Q: A phenylalanine on one strand of the target, a bacterial YceI family protein, meets two helices of an 89-residue minibinder. How does the rest of the binder sit?

Target: MTMNTPMGPQTGDLKLTSNGDTLEGTMVGPQGEVALEDGKIDGDNLTWKVTAAQMNMVIEFKATVDGDKMTGEAELGSFGKATLEATRA

Starting binder: SNELVAWKIKAAAGGATDAELVASLILHMFFSQRVLEEPEYLLELFREVARRAKDPEKVRKAKEMVVKYLRSFGDPEFDRVAEKVEAQQ

The predicted pose of the binder on its target:
């Protein structure tokens, strides 16, 4: 039996606003909105961080935008990485 | 600042290394609505990690993280599940 632990995708919402080379916004999950930190824009490349305070962890995101699509990854502290996909809502 | 752009995101961690197992667990704590509706689901996820991981130190750290997360809600049901996680061998 598997509980989909290794393979189950998780979904959420991301709201982004740019200000020059600075990326601002929030990630929206089941517990509410978490503000992005250290957001940066370099061409089509985006980076930002989110603090998951309930787990005492900073999650770092790196992504590339191509039109209405975004792909990238999340670094989950020292524990590993996850893949990220996004589409414009 | 600039115009808000909304995105729908999907995140996943694959594989069965200790790091990937813990990453999947973290993704569920950060994104999963089911964990919030049914905290026993997180216990099941932790049990899967504890059964499959090879490094007992990673399991111990994951346990601490899960317990801290569950106890952050100030809710008796979540606290009861945290006790079960702590008792897991």
């Amino acid at each position: 039996m598997t509980m989909n632990t290794p393979m189950g995708p998780q979904t959420g919402d991301l709201k982004l606003t740019s200000n020059g080379d600075t990326l601002e916004g929030t990630m929206v999950g089941p517990q509410g909105e978490v503000a992005l930190e250290d957001g940066k824009i370099d061409g089509d490349n985006l980076t930002w961080k989110v603090t998951a305070a309930q787990m005492n962890m900073v999650i770092e995101f790196k992504a590339t935008v191509d039109g209405d699509k975004m792909t990238g990854e999340a670094e989950l502290g020292s524990f590993g990485k996850a893949t990220l996909e996004a589409t414009r809502a | 600042s600039n115009e808000l752009v909304a995105w729908k995101i999907k995140a996943a961690a694959g594989g069965a290394t200790d790091a990937e197992l813990v990453a999947s667990l973290i993704l569920h704590m950060f994104f999963s609505q089911r964990v919030l509706e049914e905290p026993e689901y997180l216990l099941e996820l932790f049990r899967e990690v504890a059964r499959r991981a090879k490094d007992p130190e990673k399991v111990r750290k994951a346990k601490e993280m899960v317990v801290k997360y569950l106890r952050s809600f100030g809710d008796p049901e979540f606290d009861r599940v945290a006790e079960k996680v702590e008792a897991q061998q």

A: That residue is target F79, which joins M55, M57 and L76 in a nonpolar surface for the binder's helices. The binder's strand pairs with target G12 to L16 on one side and E85 to A89 on the other. All structures here are computed, so every effect on binding is a prediction, not a measurement.

Q: What do the binder substitutions I9L, H28Y and F31L do?

A: The modelled interface deteriorates. On the strand, L9 loses target L84. In helix 1, Y28 drops the hydrogen bond to target Q10, and the smaller L31 leaves target Q10, G12 and M27. The starting design remains the parent.

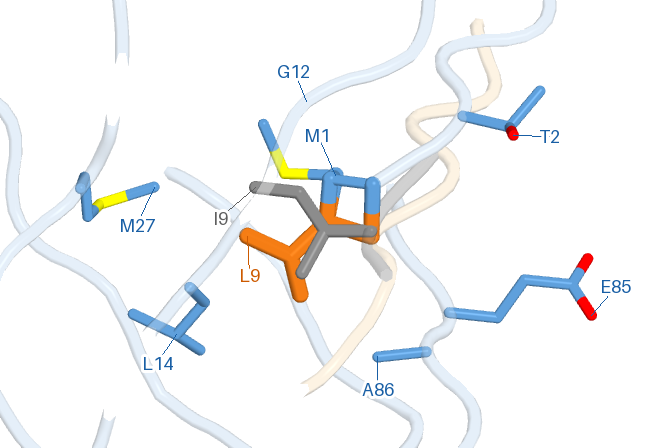
Binder I9L near target L14 and A86, with the old side chain gray, the new one orange and target residues blue. Dashes in these pictures mark polar contacts in a single prediction; only those that persist from model to model count as bonds in the text.

Q: And K10H, A12E, L45F and F73Y?

A: It deteriorates sharply, with no reliable placement for the binder. The original residues touched target T5, P9, T11, Q31, T83 and E85, but no single substitution can be blamed.

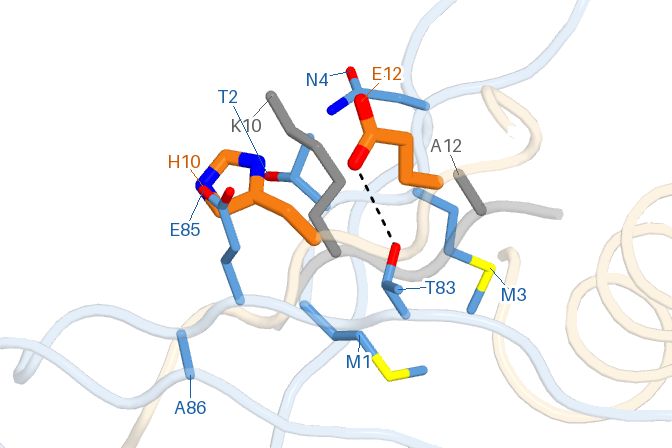
Binder K10H and A12E with target T83 and E85.

Q: How about S24P, L27F, S32A and L36R?

A: The interface deteriorates, and the binder shifts. Position 27 trades target L76 and A82 for M1 and M3. Proline, lacking a backbone NH, may also strain helix 1.

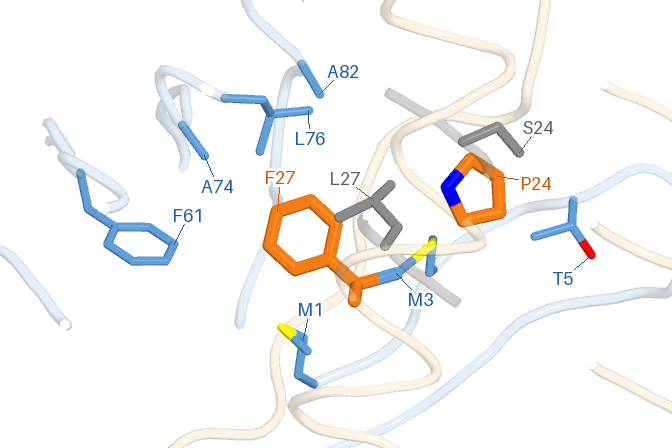
Binder L27F and S24P with target M1, T5 and L76.

Q: What follows from V5Q, Y69N and S72Y?

A: The modelled interface deteriorates. Binder Q5 gains a hydrogen bond to target R88, and Y72 in helix 4 reaches target Q31. Helix 2, however, loses packing against target P30 and Q31, which may outweigh those gains.

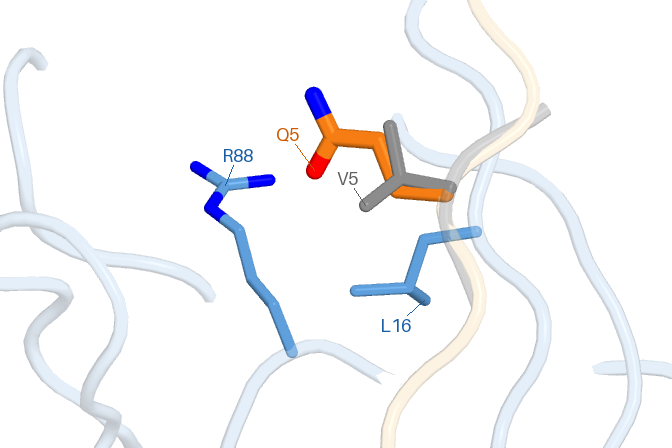
Binder V5Q beside target L16 and R88.

Q: What about I9N, A12V and L36H?

A: A large deterioration, with no dependable model of the complex. Binder I9 lay against target L14, L84 and A86, nonpolar company that probably suits asparagine poorly, though the other substitutions may contribute.

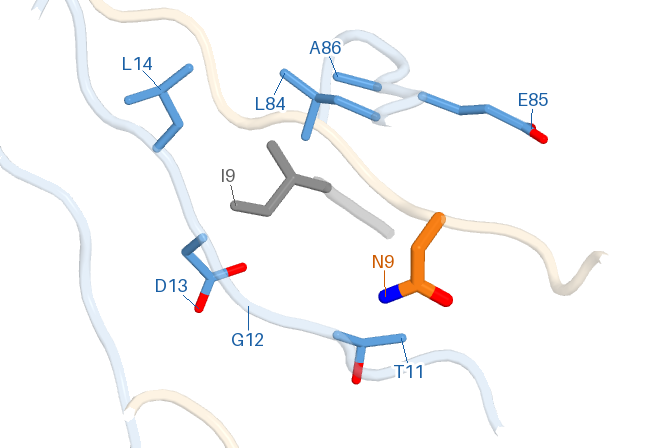
Binder I9N, laid onto the parent's pose, near target L14, L84 and A86.

Q: Suppose the round is V5E, W7Y, I9L and Q33R?

A: The interface deteriorates. E5 forms a salt bridge with target R88, but Y7 covers less surface than tryptophan, and L9 loses target L84 and its backbone pairing with target G12. Isoleucine's branching may fit this strand better.

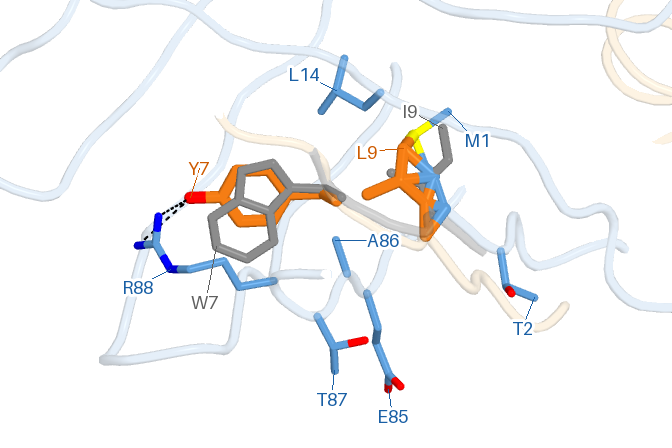
Binder W7Y and I9L with target L14, A86 and R88.

Q: And I9M, A12I, A19S and F30I?

A: Here too it deteriorates. M9 reaches target M27 but leaves A86, while I30 in helix 1 gives up target V50 and A52, plausibly because it lacks the ring's reach.

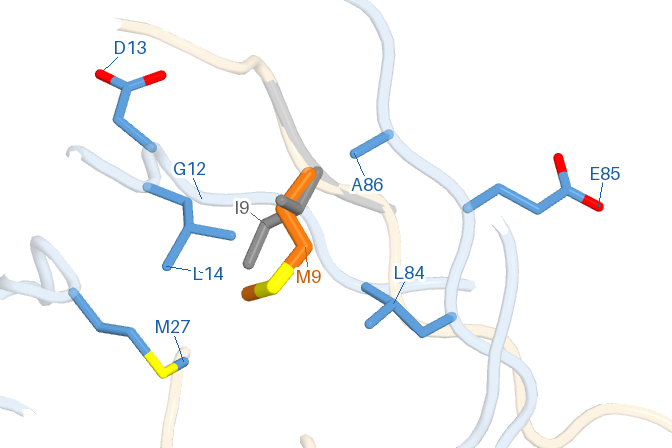
Binder I9M among target L14, M27 and L84.

Q: What happens with A6L, E20N, K68N and F73Q?

A: The modelled interface improves greatly, and this becomes the parent. L6 keeps its backbone pairing with target A89, while its longer side chain adds packing on target D13 and A89. In helix 4, the N68 amide hydrogen-bonds to the backbone of target Q54. N20 and Q73 only graze the target, but the credit belongs to the set.

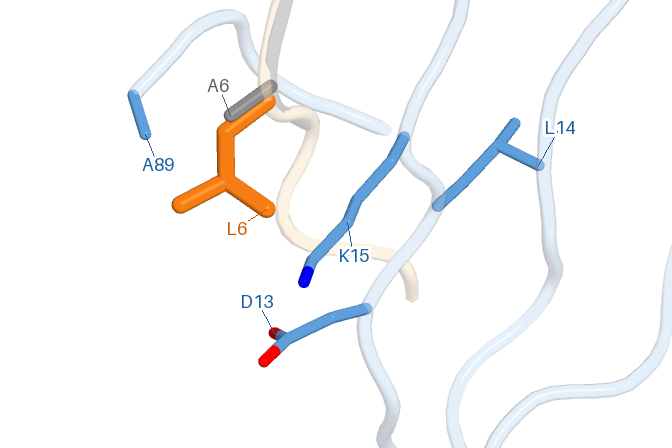
Binder A6L beside target D13 and A89.

Q: Next, V5E, L27M and H28Q?

A: The interface deteriorates markedly. E5 again makes its salt bridge with target R88, but Q28 loses target P6 and the hydrogen bond to target Q10. The binder's N-terminus also releases target T17.

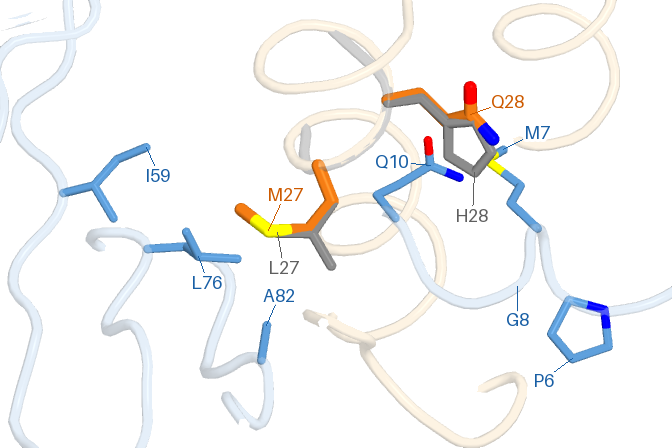
Binder H28Q and L27M with target M7, Q10 and L76.

Q: How do V5A, K10G and A23L fare?

A: They improve the interface and are carried forward. In helix 1, A23 hardly reached the target, whereas L23 rests on target A74, L76 and A82, probably filling spare nonpolar space. A5 and G10 keep their backbone pairing, although G10 gives up packing on target P9 and T11.

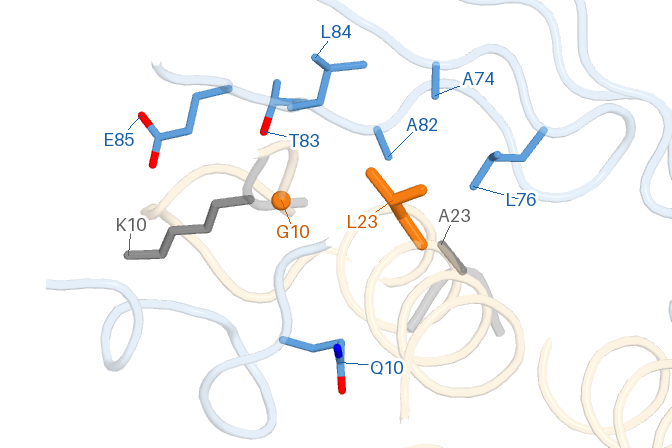
Binder K10G and A23L with target A74, L76, A82 and E85.

Q: What of I9V, A11L and F31I?

A: A steep deterioration follows. The shorter V9 loses target L84 and A86, and I31 loses target M27 and V28, suggesting that both positions need their bulk. Binder A12 also stops pairing with target T83.

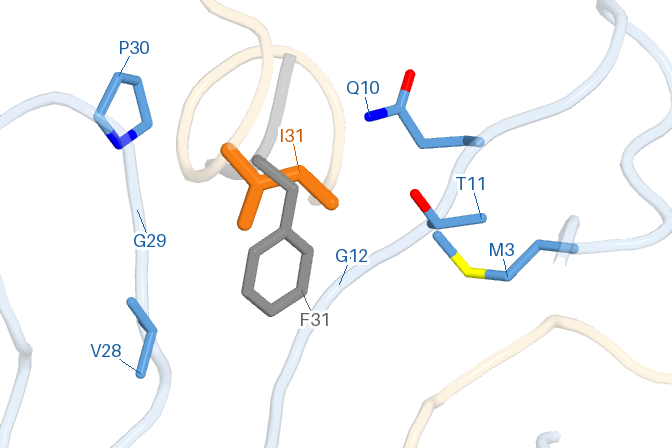
Binder F31I near target Q10, G12 and V28.

Q: And L21P, Q33R and K61E?

A: The interface deteriorates badly. P21 loses leucine's contact with target P6 and may distort helix 1. R33 makes no lasting contact, while E61 stays on target F79 and hydrogen-bonds to target S78.

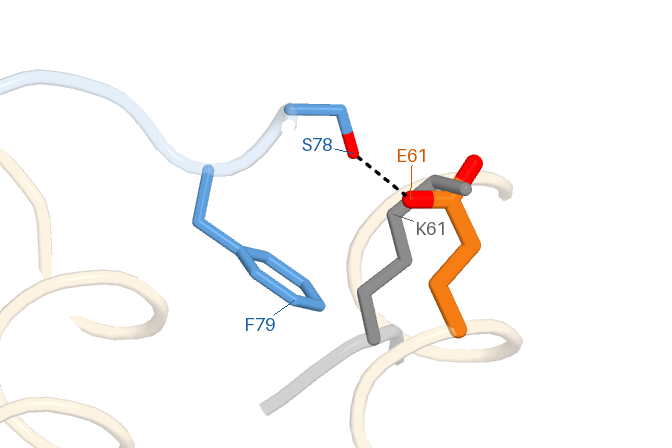
Binder K61E beside target S78 and F79.

Q: What comes of G10M, L21Q, L25P and V49L?

A: Severe deterioration, leaving the binder's position uncertain. L21, L25 and V49 had cushioned target P6 and M7. Proline within helix 1 is a plausible culprit, but it is not isolated.

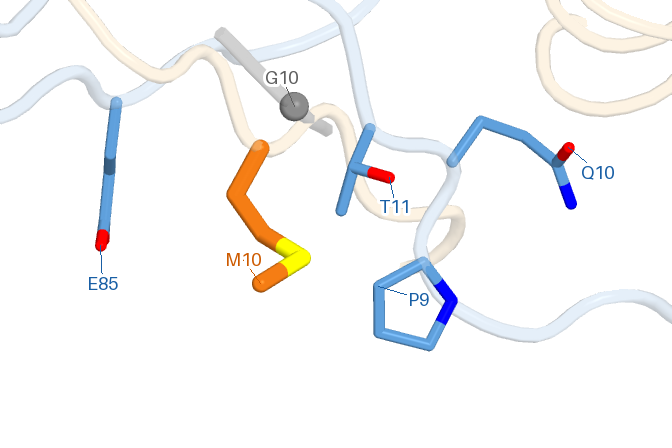
Binder G10M with target P9, T11 and E85.

Q: Then W7D, A12H and Q73Y?

A: The modelled interface deteriorates. W7 spanned a patch including target L16, V65, M70 and A86. Small, charged D7 abandons it, along with the backbone pairing to target L14, and H12 no longer pairs with target T83.

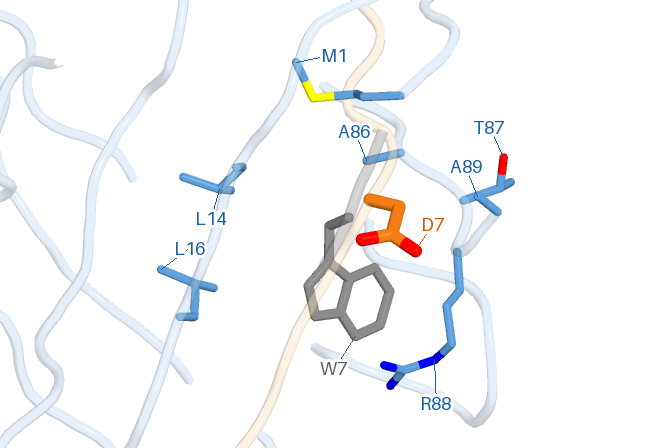
Binder W7D with target L14, L16 and A89.

Q: How about L6G, L27Y, F30Y and Q33M?

A: It deteriorates strongly. G6 keeps its backbone pairing but has no side chain to lay on target D13 and A89. Y30 moves from target M27 and M55 to V34 and A52, perhaps to accommodate its hydroxyl.

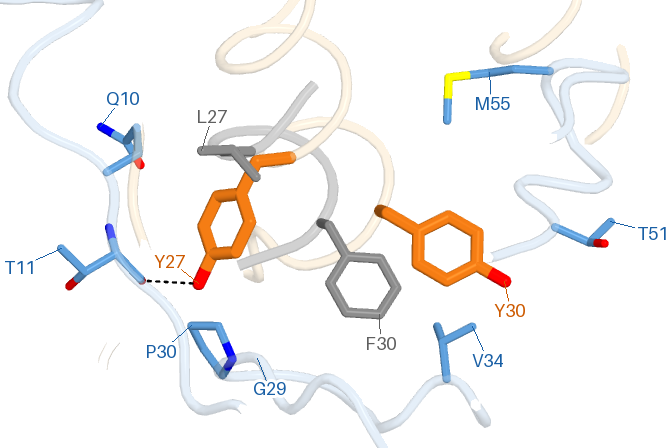
Binder F30Y and L27Y with target Q10, V34 and M55.

Q: And L4M, A11R and A12H?

A: The interface is essentially unchanged. M4 loses its pairing with target L16, R11 adds a hydrogen bond to target T83, and H12 keeps its pairing there. Gains and losses may cancel, and the parent stays.

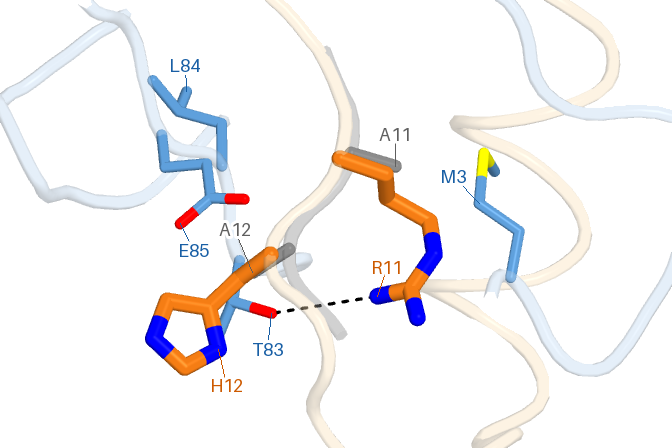
Binder A12H and A11R near target T83 and L84.

Q: What do W7Y, A13P and F30M bring?

A: The interface holds level, so the parent is kept. Y7 retains much of tryptophan's patch, and M30 touches target M27 and M55 as phenylalanine did, suggesting that a flexible nonpolar chain can stand in.

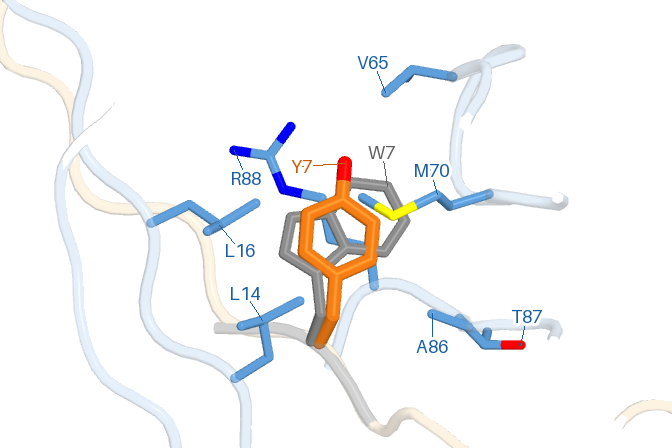
Binder W7Y among target L16, M70 and A86.

Q: What about L6I, H28S, K58I and Q73T?

A: There is little difference, and none is adopted. I6 preserves packing on target D13 and A89, as I58 does on target F79. S28 and T73 withdraw from target Q10 and Q31, perhaps offset by binder Y69 bonding to the latter.

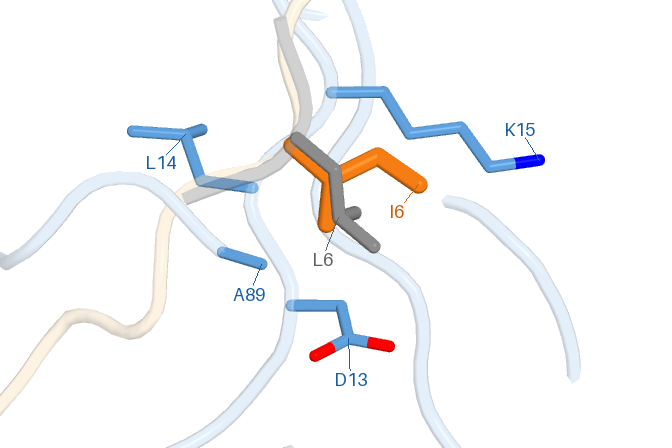
Binder L6I beside target D13 and A89.

Q: And W7Y, G15V and S24T?

A: The modelled interface improves, giving a new parent. T24, a methyl larger than serine, settles against target M7, while V15 in the loop just brushes target T83. Y7 still covers target L16, M70 and A86, but it also appeared in a worse round and a level one, so it may simply be tolerated.

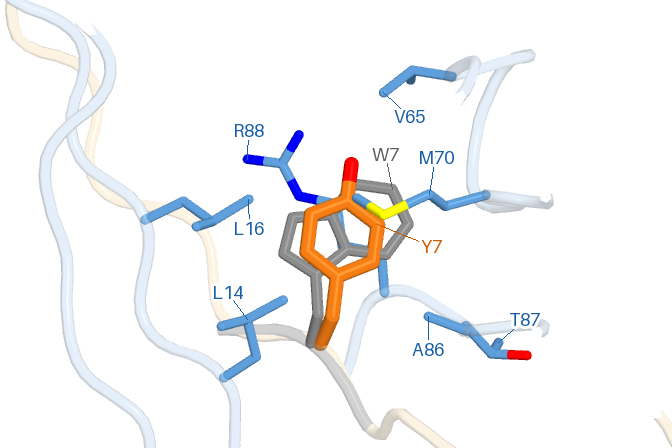
Binder W7Y with target L16, M70 and R88.

Q: Which design comes out best overall?

A: This newest parent, whose predicted interface is far better than the starting one. It carries V5A, A6L, W7Y, K10G, G15V, E20N, A23L, S24T, K68N and F73Q.

Final binder: SNELALYKIGAAAGVATDANLVLTLILHMFFSQRVLEEPEYLLELFREVARRAKDPEKVRKAKEMVVNYLRSQGDPEFDRVAEKVEAQQ

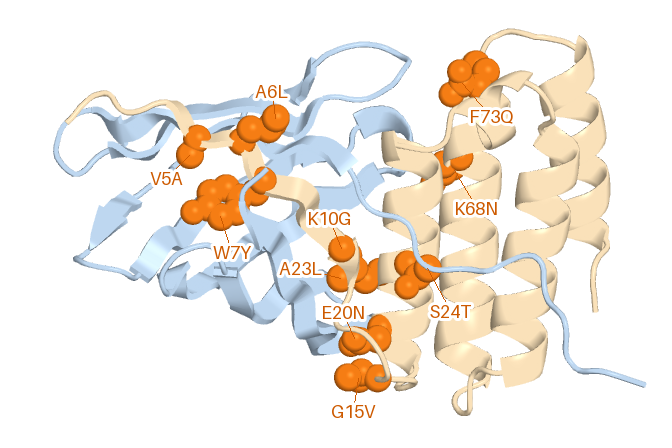
The final complex, with the target pale blue, the binder pale orange and side chains that differ from the start as orange spheres.

Q: So what does this target want from a binder?

A: The predictions favor a strand paired along both edges, with leucine or isoleucine at 6, an aromatic ring at 7, and isoleucine at 9 against target L14, L84 and A86. In helix 1 they favor substantial nonpolar side chains: L23 and I26 by target L76, phenylalanine or methionine at 30 by target M55, and F31 by target M27. Binder T24 meets target M7, while M65 in helix 4 covers target M55 and F79.

The predictions disfavor designs with proline in helix 1, aspartate at 7, or replacements for I9 and F31, and an added salt bridge to target R88 does not rescue lost contacts elsewhere. Because the substitutions come in groups, each of these preferences remains an inference.